Tuning an antibody Fv against a nucleotidyltransferase domain

The target is a nucleotidyltransferase domain-containing protein from the Bacteroidota/Chlorobiota group. The site covers its N-terminus, the helix that follows, and a strand near its C-terminus.

Target sequence: MDKRTFKIIANYIEYIRGKNIPIKKAYLFGSYARNSYSTNSDIDLALILGELTPENKFDTQVQLLLLASDIDTRIEPHPFGLKDFNHSNPFASEIIKTGIEVL

Starting Fv: VH: QVQLVQSGAEVKKPGASVKVSCKASGYTFTDHVMQWVRQAPGQGLEWMGEIWTDTGETEYTENFKDRVTMTRDTSTSTVYMELSSLRSEDTAVYYCARTDMKNVLVYGMDVWGQGTLVTVSS VL: DIQMTQSPSSLSASVGDRVTITCGASENISYRLNWYQQKPGKAPKLLIYGASNLADGVPSRFSGSGSGTDFTLTISSLQPEDFATYYCQNFNLDGRTFGQGTKVEIK

Folding the sequences together gives this model.
Amino acid sequence: MDKRTFKIIANYIEYIRGKNIPIKKAYLFGSYARNSYSTNSDIDLALILGELTPENKFDTQVQLLLLASDIDTRIEPHPFGLKDFNHSNPFASEIIKTGIEVL
Amino acid sequence: QVQLVQSGAEVKKPGASVKVSCKASGYTFTDHVMQWVRQAPGQGLEWMGEIWTDTGETEYTENFKDRVTMTRDTSTSTVYMELSSLRSEDTAVYYCARTDMKNVLVYGMDVWGQGTLVTVSS
Amino acid sequence: DIQMTQSPSSLSASVGDRVTITCGASENISYRLNWYQQKPGKAPKLLIYGASNLADGVPSRFSGSGSGTDFTLTISSLQPEDFATYYCQNFNLDGRTFGQGTKVEIK
């Protein structure tokens, strides 16, 4: 991960935490984690939240994306509940195996 | 055991250069940033700059940017700091120290090398 | 550049005393402050990171507090091994400025 990407992620996580979003862990994944990104690539972030329910998931995802646009429009947030971020979820399992822990 | 081992003490003339090495062991070298900090005799700590060991990207303080070069060799898990155009006021102990990148909000220089004394005298 | 100013520059204390060291930043640094301990002839050791988080292996008698521009390191009951010099450090991504140090000596 390069310094510019680290700064963007740091600013975003600090910003969403300042909005009282209960983030517990975060991973960078995708092309930015592999250093294979282009100008059109998303900064893919898995955000593991203390609470994420089916009832609030859509509103939470919209909020995270709107807040990302205040920092850097390349940020693509992917929210997970704490109990859903494990090896029994194929998407989460790939992120755990290949992603970069940033929180 | 996480460890940073630096090269030995050096004595230099004004105008010369010095290259200090810092060998890392016991952790994944490319998962951390390496810092360089110096301390003149009886003085406080002065941050010189850093190298991102994954990408090789560097940042130097204004005071050193024209005279310092930091490099790394990922095959040997070693960082190098080269300071040129040495002056008597560059006499100091030079430390390498790592910072963890696993928390973008809070982090510190958690492991330090033993220090390298560089003496610059005419 | 953010200047970091420690107070006092030195102090004398007895074993068992409560010791307080302050660090002021020239501008708001939020919680982006570390504390280090250094004994003569040794490398510095991280004590506190992010203003208040105790580093691994650091005794609970050490604590940090503050945010913005004013920070405090407290040693609740000074031990013989705590006689050392203490440094605060700003740790934002654009620079990492140390305070001038506070020497804690035996009375």

The structures and binding verdicts here are all computed, not measured. H: and L: mark the heavy and light chains, each numbered sequentially, and unprefixed residues are the target's. The parent is the best design so far.

At the start, CDR-H2 sits over Met1, Asp2 and Lys3. CDR-H3 covers a hydrophobic patch around Phe6 and pairs with the strand at Val102 and Leu103, while the light chain reaches Lys7 and Glu14.

Round 1 is H:K102E/H:V104I/H:L105F, and the prediction is, in a word, worse, by a wide margin. In the parent, H:Lys102 and H:Val104 hydrogen-bond to the strand backbone, while H:Val104 and H:Leu105 rest against the helix. The variant has no reliable pose. Extra bulk may spoil the fit, but the charge reversal could also be responsible.

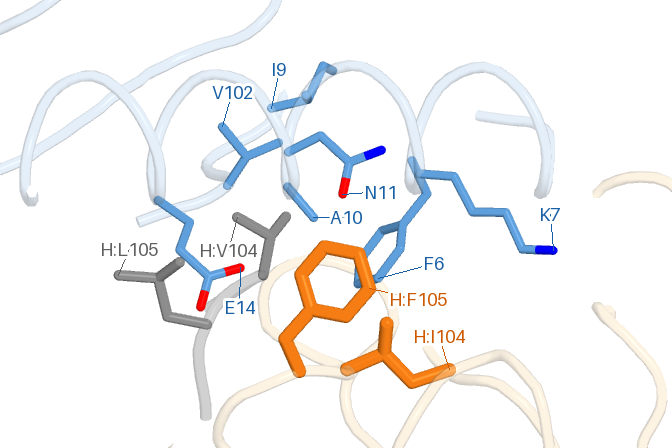
H:V104I and H:L105F overlaid on the parent's pose near Phe6, Ala10, Glu14 and Val102, with old side chains gray, new ones orange and target residues blue. These views use one predicted model apiece and draw its polar contacts as dashes; the text follows the consensus of the predictions, so the two can differ.

Round 2 checks L:L93S in silico, and it looks like a wash. The CDR-L3 leucine lies against Phe6 and Lys7. Serine gives up Phe6 but still touches Lys7 and adds a backbone hydrogen bond to it, plausibly an even trade. The parent stays.

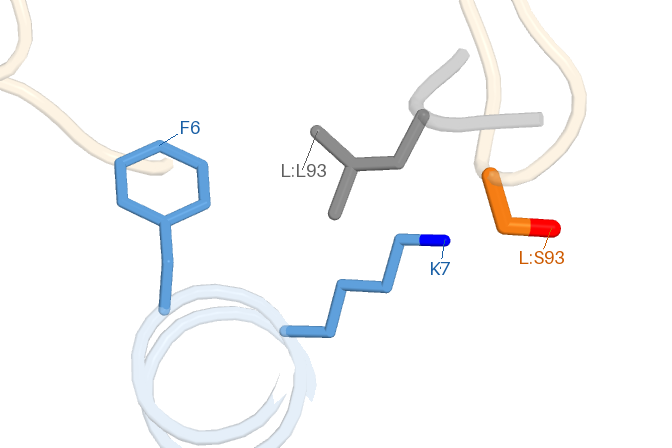
L:L93S beside Phe6 and Lys7.

Round 3 modifies the binder through H:L105A, and predicted affinity falls. Leucine spans Ile13, Glu14, Arg17 and Leu103, whereas alanine only grazes the last two. Hydrogen bonds to the backbones of Met1, Lys3 and Leu103 also vanish, so the leucine probably helps seat the whole Fv.

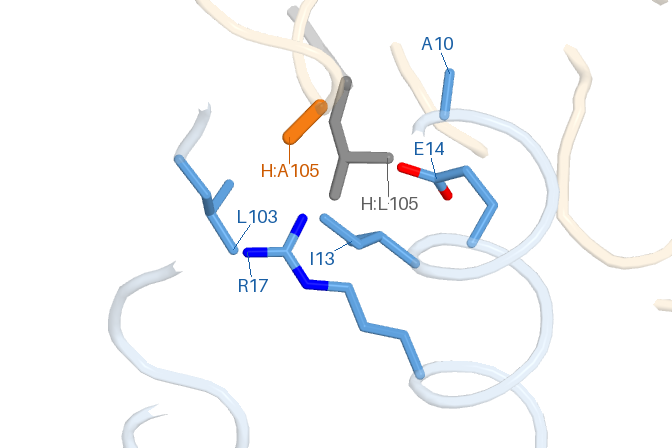
H:L105A with Ile13, Glu14, Arg17 and Leu103.

In round 4, H:W52L greatly weakens the modelled association relative to the parent. The CDR-H2 tryptophan lies across Asp2, Lys3 and Phe6, and with leucine no dependable pose emerges. A broad aromatic ring can cover both a lysine's aliphatic stem and a phenylalanine, which leucine is likely too small to do.

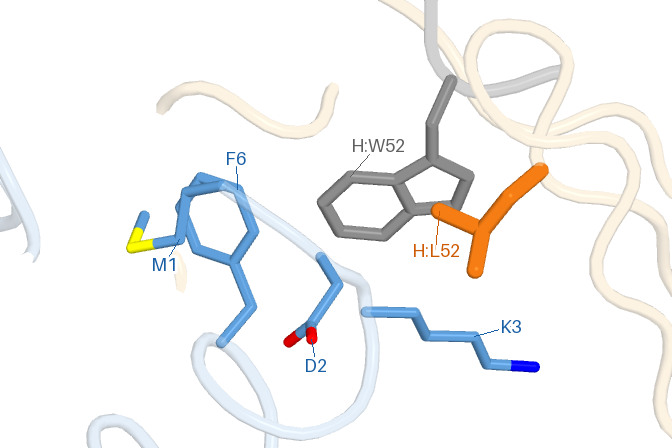
H:W52L with Met1, Asp2, Lys3 and Phe6.

Round 5's H:V104L variant is predicted to bind less strongly. Valine nestles among Phe6, Ile9, Ala10, Ile13 and Val102, while the leucine version cannot be placed with confidence. Both residues are hydrophobic, so I suspect shape: valine is compact and suits the extended backbone needed for strand pairing.

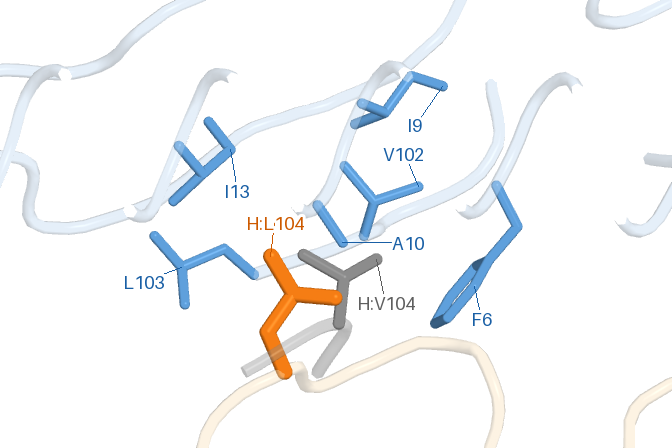
H:V104L among Phe6, Ile9, Ala10, Ile13 and Val102.

Round 6, H:W52N/H:D54M/H:M101W, is computed to be very unfavorable for binding. It removes the tryptophan ring and the aspartate that hydrogen-bonds to Met1's backbone, and it enlarges a CDR-H3 residue touching Phe6. The pose is again uncertain. Going by round 4, losing H:Trp52 might be enough, though the others may contribute.

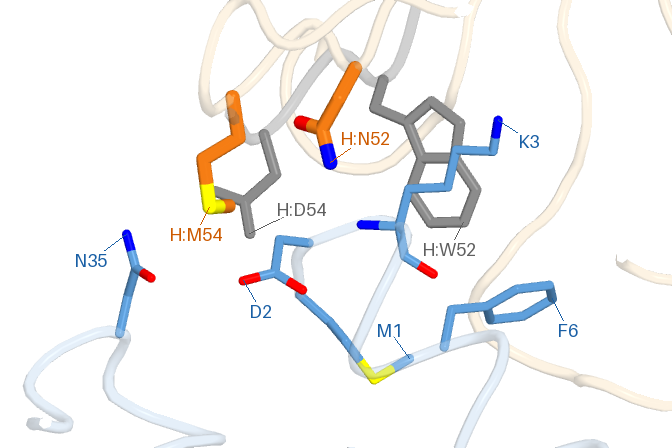
H:W52N and H:D54M near Met1, Asp2, Lys3, Phe6 and Asn35.

For round 7, L:S30K/L:G95T, my one-word summary of the prediction is better. The CDR-L1 serine hardly reaches Glu14, but the longer, positive lysine forms a salt bridge with it, alongside L:Arg32. Neither residue at L:95 makes lasting contact. The bridge is the likelier cause, though it isn't tested alone. This pair goes into the new parent.

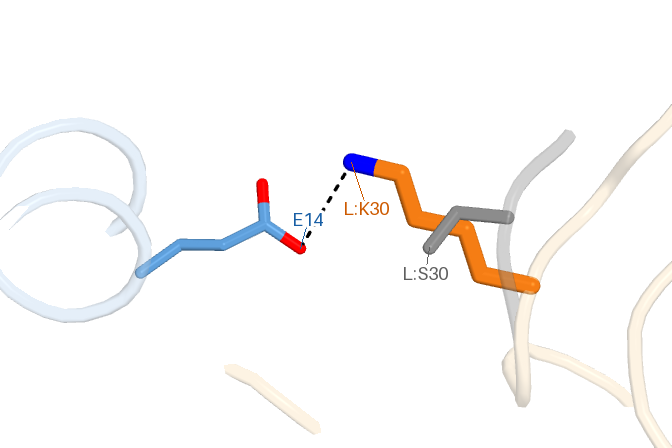
L:S30K with Glu14.

Round 8 puts H:T53A/H:V106A through the calculation, and it looks like a downgrade. Neither position holds on to the target before or after. H:Val104 picks up Ile13, but the parent's hydrogen bonds from H:Asp54 to Asn35 and from L:Tyr31 to Glu14 disappear. The effect may be indirect, through loop shape.

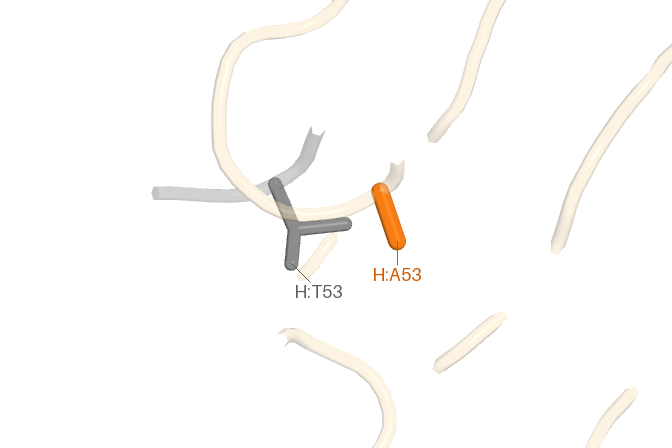
H:T53A, with no target residue close enough to draw.

With H:E50D/H:N103S/L:R32P in round 9, expected affinity drops. The shorter acid at H:50 still pairs with Lys3, and H:103 only brushes the strand either way. Proline, however, loses the arginine's salt bridge to Glu14. The light chain gains contacts with Ala10 and Asn11, while heavy-chain hydrogen bonds to Met1, Asn35 and Leu103 go. The lost bridge is a reasonable suspect, but not an isolated one.

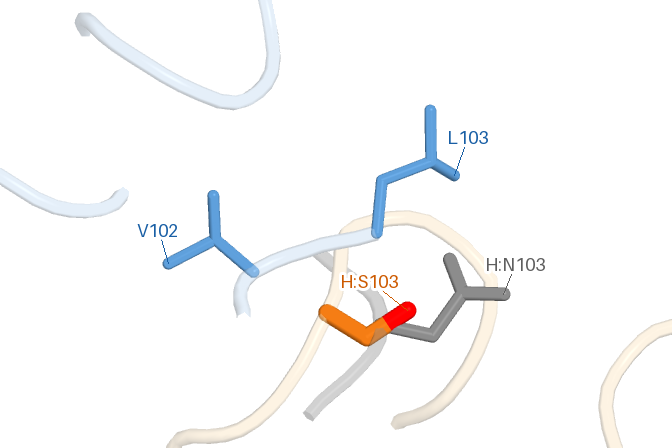
H:N103S beside Val102 and Leu103.

In round 10, H:V106A/L:Y31K leaves the predicted association about where the parent has it. H:106 remains out of contact, and lysine gives up the tyrosine's hydrogen bond to Glu14 without replacing it. Since H:V106A is tolerated here, H:T53A becomes the likelier culprit in round 8. Neither mutation is kept.

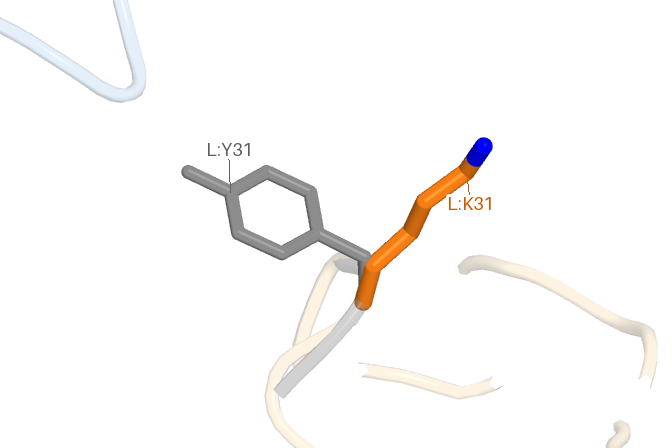
L:Y31K with the parent overlaid on the new pose and no target residue close enough to draw.

The round 11 variant, H:D54G/H:M101L/H:G108F, is expected to bind more strongly. Glycine drops the hydrogen bonds to Met1 and Asn35, leucine takes over methionine's contact with Phe6, and H:108 stays off the target. H:Val104 regains Ile13. Leucine may fit Phe6 better, or removing an acid near Asp2 may help, but the contacts don't settle it. All three mutations carry forward.

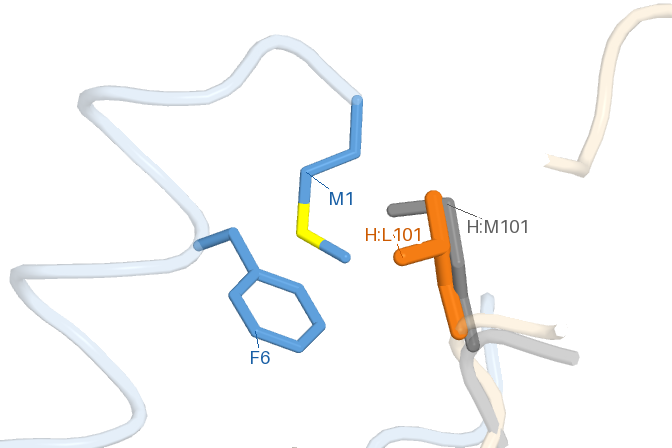
H:M101L with Met1 and Phe6.

Round 12 is L:Y31K alone, and its computed effect on binding is neutral. The hydrogen bond to Glu14 again goes, with nothing in its place. L:Lys30 and L:Arg32 already pair with that carboxylate, which may make the tyrosine's bond redundant. The parent is unchanged.

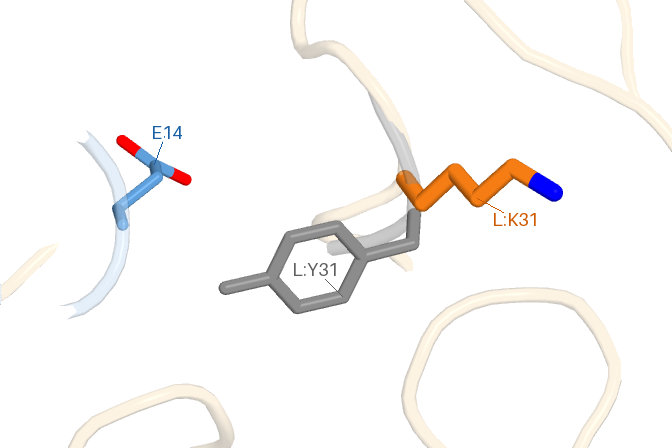
L:Y31K with Glu14.

Round 13 is H:H32Y, and the predicted verdict is neutral. Neither histidine nor tyrosine at this CDR-H1 position engages the target consistently, so the larger ring presumably has little to gain. Histidine stays.

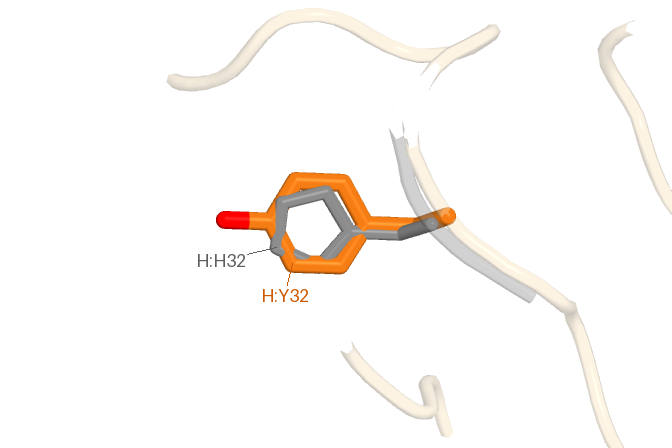
H:H32Y, with no target residue in drawing range.

Round 14 tests L:R96L in silico, and it looks like an upgrade. The CDR-L3 arginine holds a positive charge close to Lys3, whereas leucine is uncharged and makes no lasting target contact. The gain comes even though H:Val104 loses Ile13 and L:Leu93 loses Phe6 and a backbone hydrogen bond to Lys3. Relief of repulsion is the natural reading, and this becomes the parent.

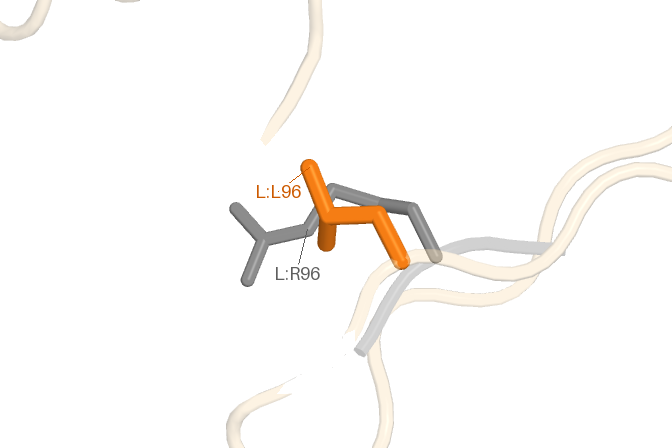
L:R96L, with no target residue near enough to show.

Round 15 brings in H:L101F/H:L105F/L:D94T, and modelled affinity falls sharply. Phenylalanine at H:101 reaches Met1 and Ile100 as well as Phe6, and the one at H:105 keeps leucine's neighbors. Threonine trades the Lys7 salt bridge for a backbone hydrogen bond to Lys3. Elsewhere, H:Glu57 ends up near the like-charged Asp2, and L:Tyr31 releases Glu14. Poorer charge pairing or crowding could each outweigh the added packing.

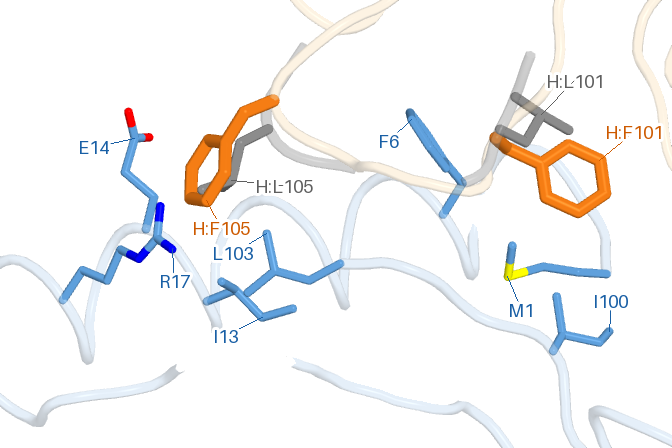
H:L101F and H:L105F with Met1, Phe6, Ile13, Arg17, Ile100 and Leu103.

In round 16, H:E50G/H:L105I/L:K30R weakens the predicted association compared with the parent. Isoleucine keeps the same neighbors and arginine still bridges to Glu14, but glycine cannot replace the salt bridge to Lys3. H:Trp52 loses Met1 and H:Glu57 approaches Asp2, although H:Thr58 gains a backbone hydrogen bond to Lys3 and L:Leu93 touches Lys7. The missing acid is my main suspect, without a single mutant to confirm it.

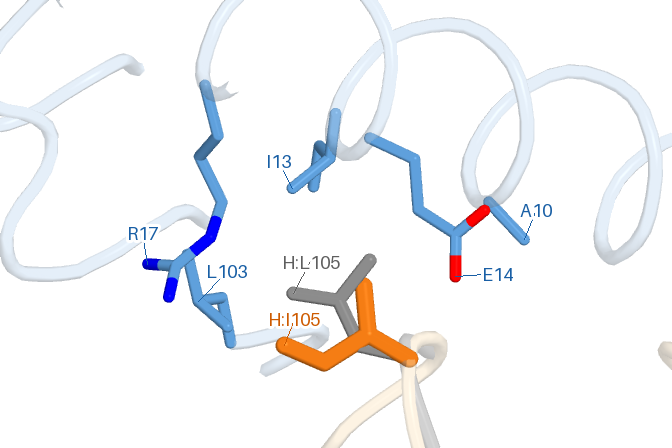
H:L105I with Ala10, Ile13, Glu14, Arg17 and Leu103.

The best design overall comes from round 14 and carries H:D54G/H:M101L/H:G108F and L:S30K/L:G95T/L:R96L. It is predicted to bind far better than the start, with a confidently modelled interface.

Final Fv: VH: QVQLVQSGAEVKKPGASVKVSCKASGYTFTDHVMQWVRQAPGQGLEWMGEIWTGTGETEYTENFKDRVTMTRDTSTSTVYMELSSLRSEDTAVYYCARTDLKNVLVYFMDVWGQGTLVTVSS VL: DIQMTQSPSSLSASVGDRVTITCGASENIKYRLNWYQQKPGKAPKLLIYGASNLADGVPSRFSGSGSGTDFTLTISSLQPEDFATYYCQNFNLDTLTFGQGTKVEIK

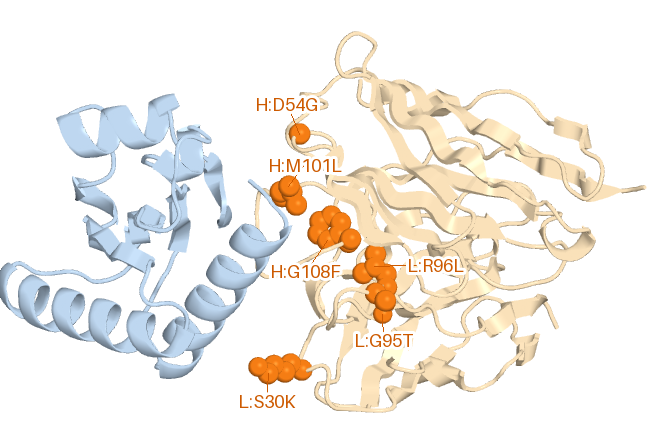
The final complex, with the target pale blue, the binder pale orange and side chains that differ from the start as orange spheres.

For this target, the predictions favor a closely fitted hydrophobic center. That means a broad aromatic at H:52 over the N-terminus and Phe6, a compact valine at H:104, and a leucine at H:105 reaching Ile13 and Leu103. H:Leu101 and H:Tyr107 also cover Phe6, while the backbones of H:102 and H:104 pair with the target strand.

Around that center, they favor complementary charge: acids at H:50 and H:59 for Lys3, an acid at L:94 for Lys7, and bases at L:30 and L:32 for Glu14. Much of that support comes from combined mutations, so individual contributions are uncertain. L:31, L:93 and H:32 tolerate the substitutions tried.

The predictions argue against shrinking H:52 or H:105, enlarging H:104, or leaving a positive side chain at L:96 near Lys3. Large aromatics at H:101 or H:105 also call for caution, since every combination containing one is predicted to bind far worse.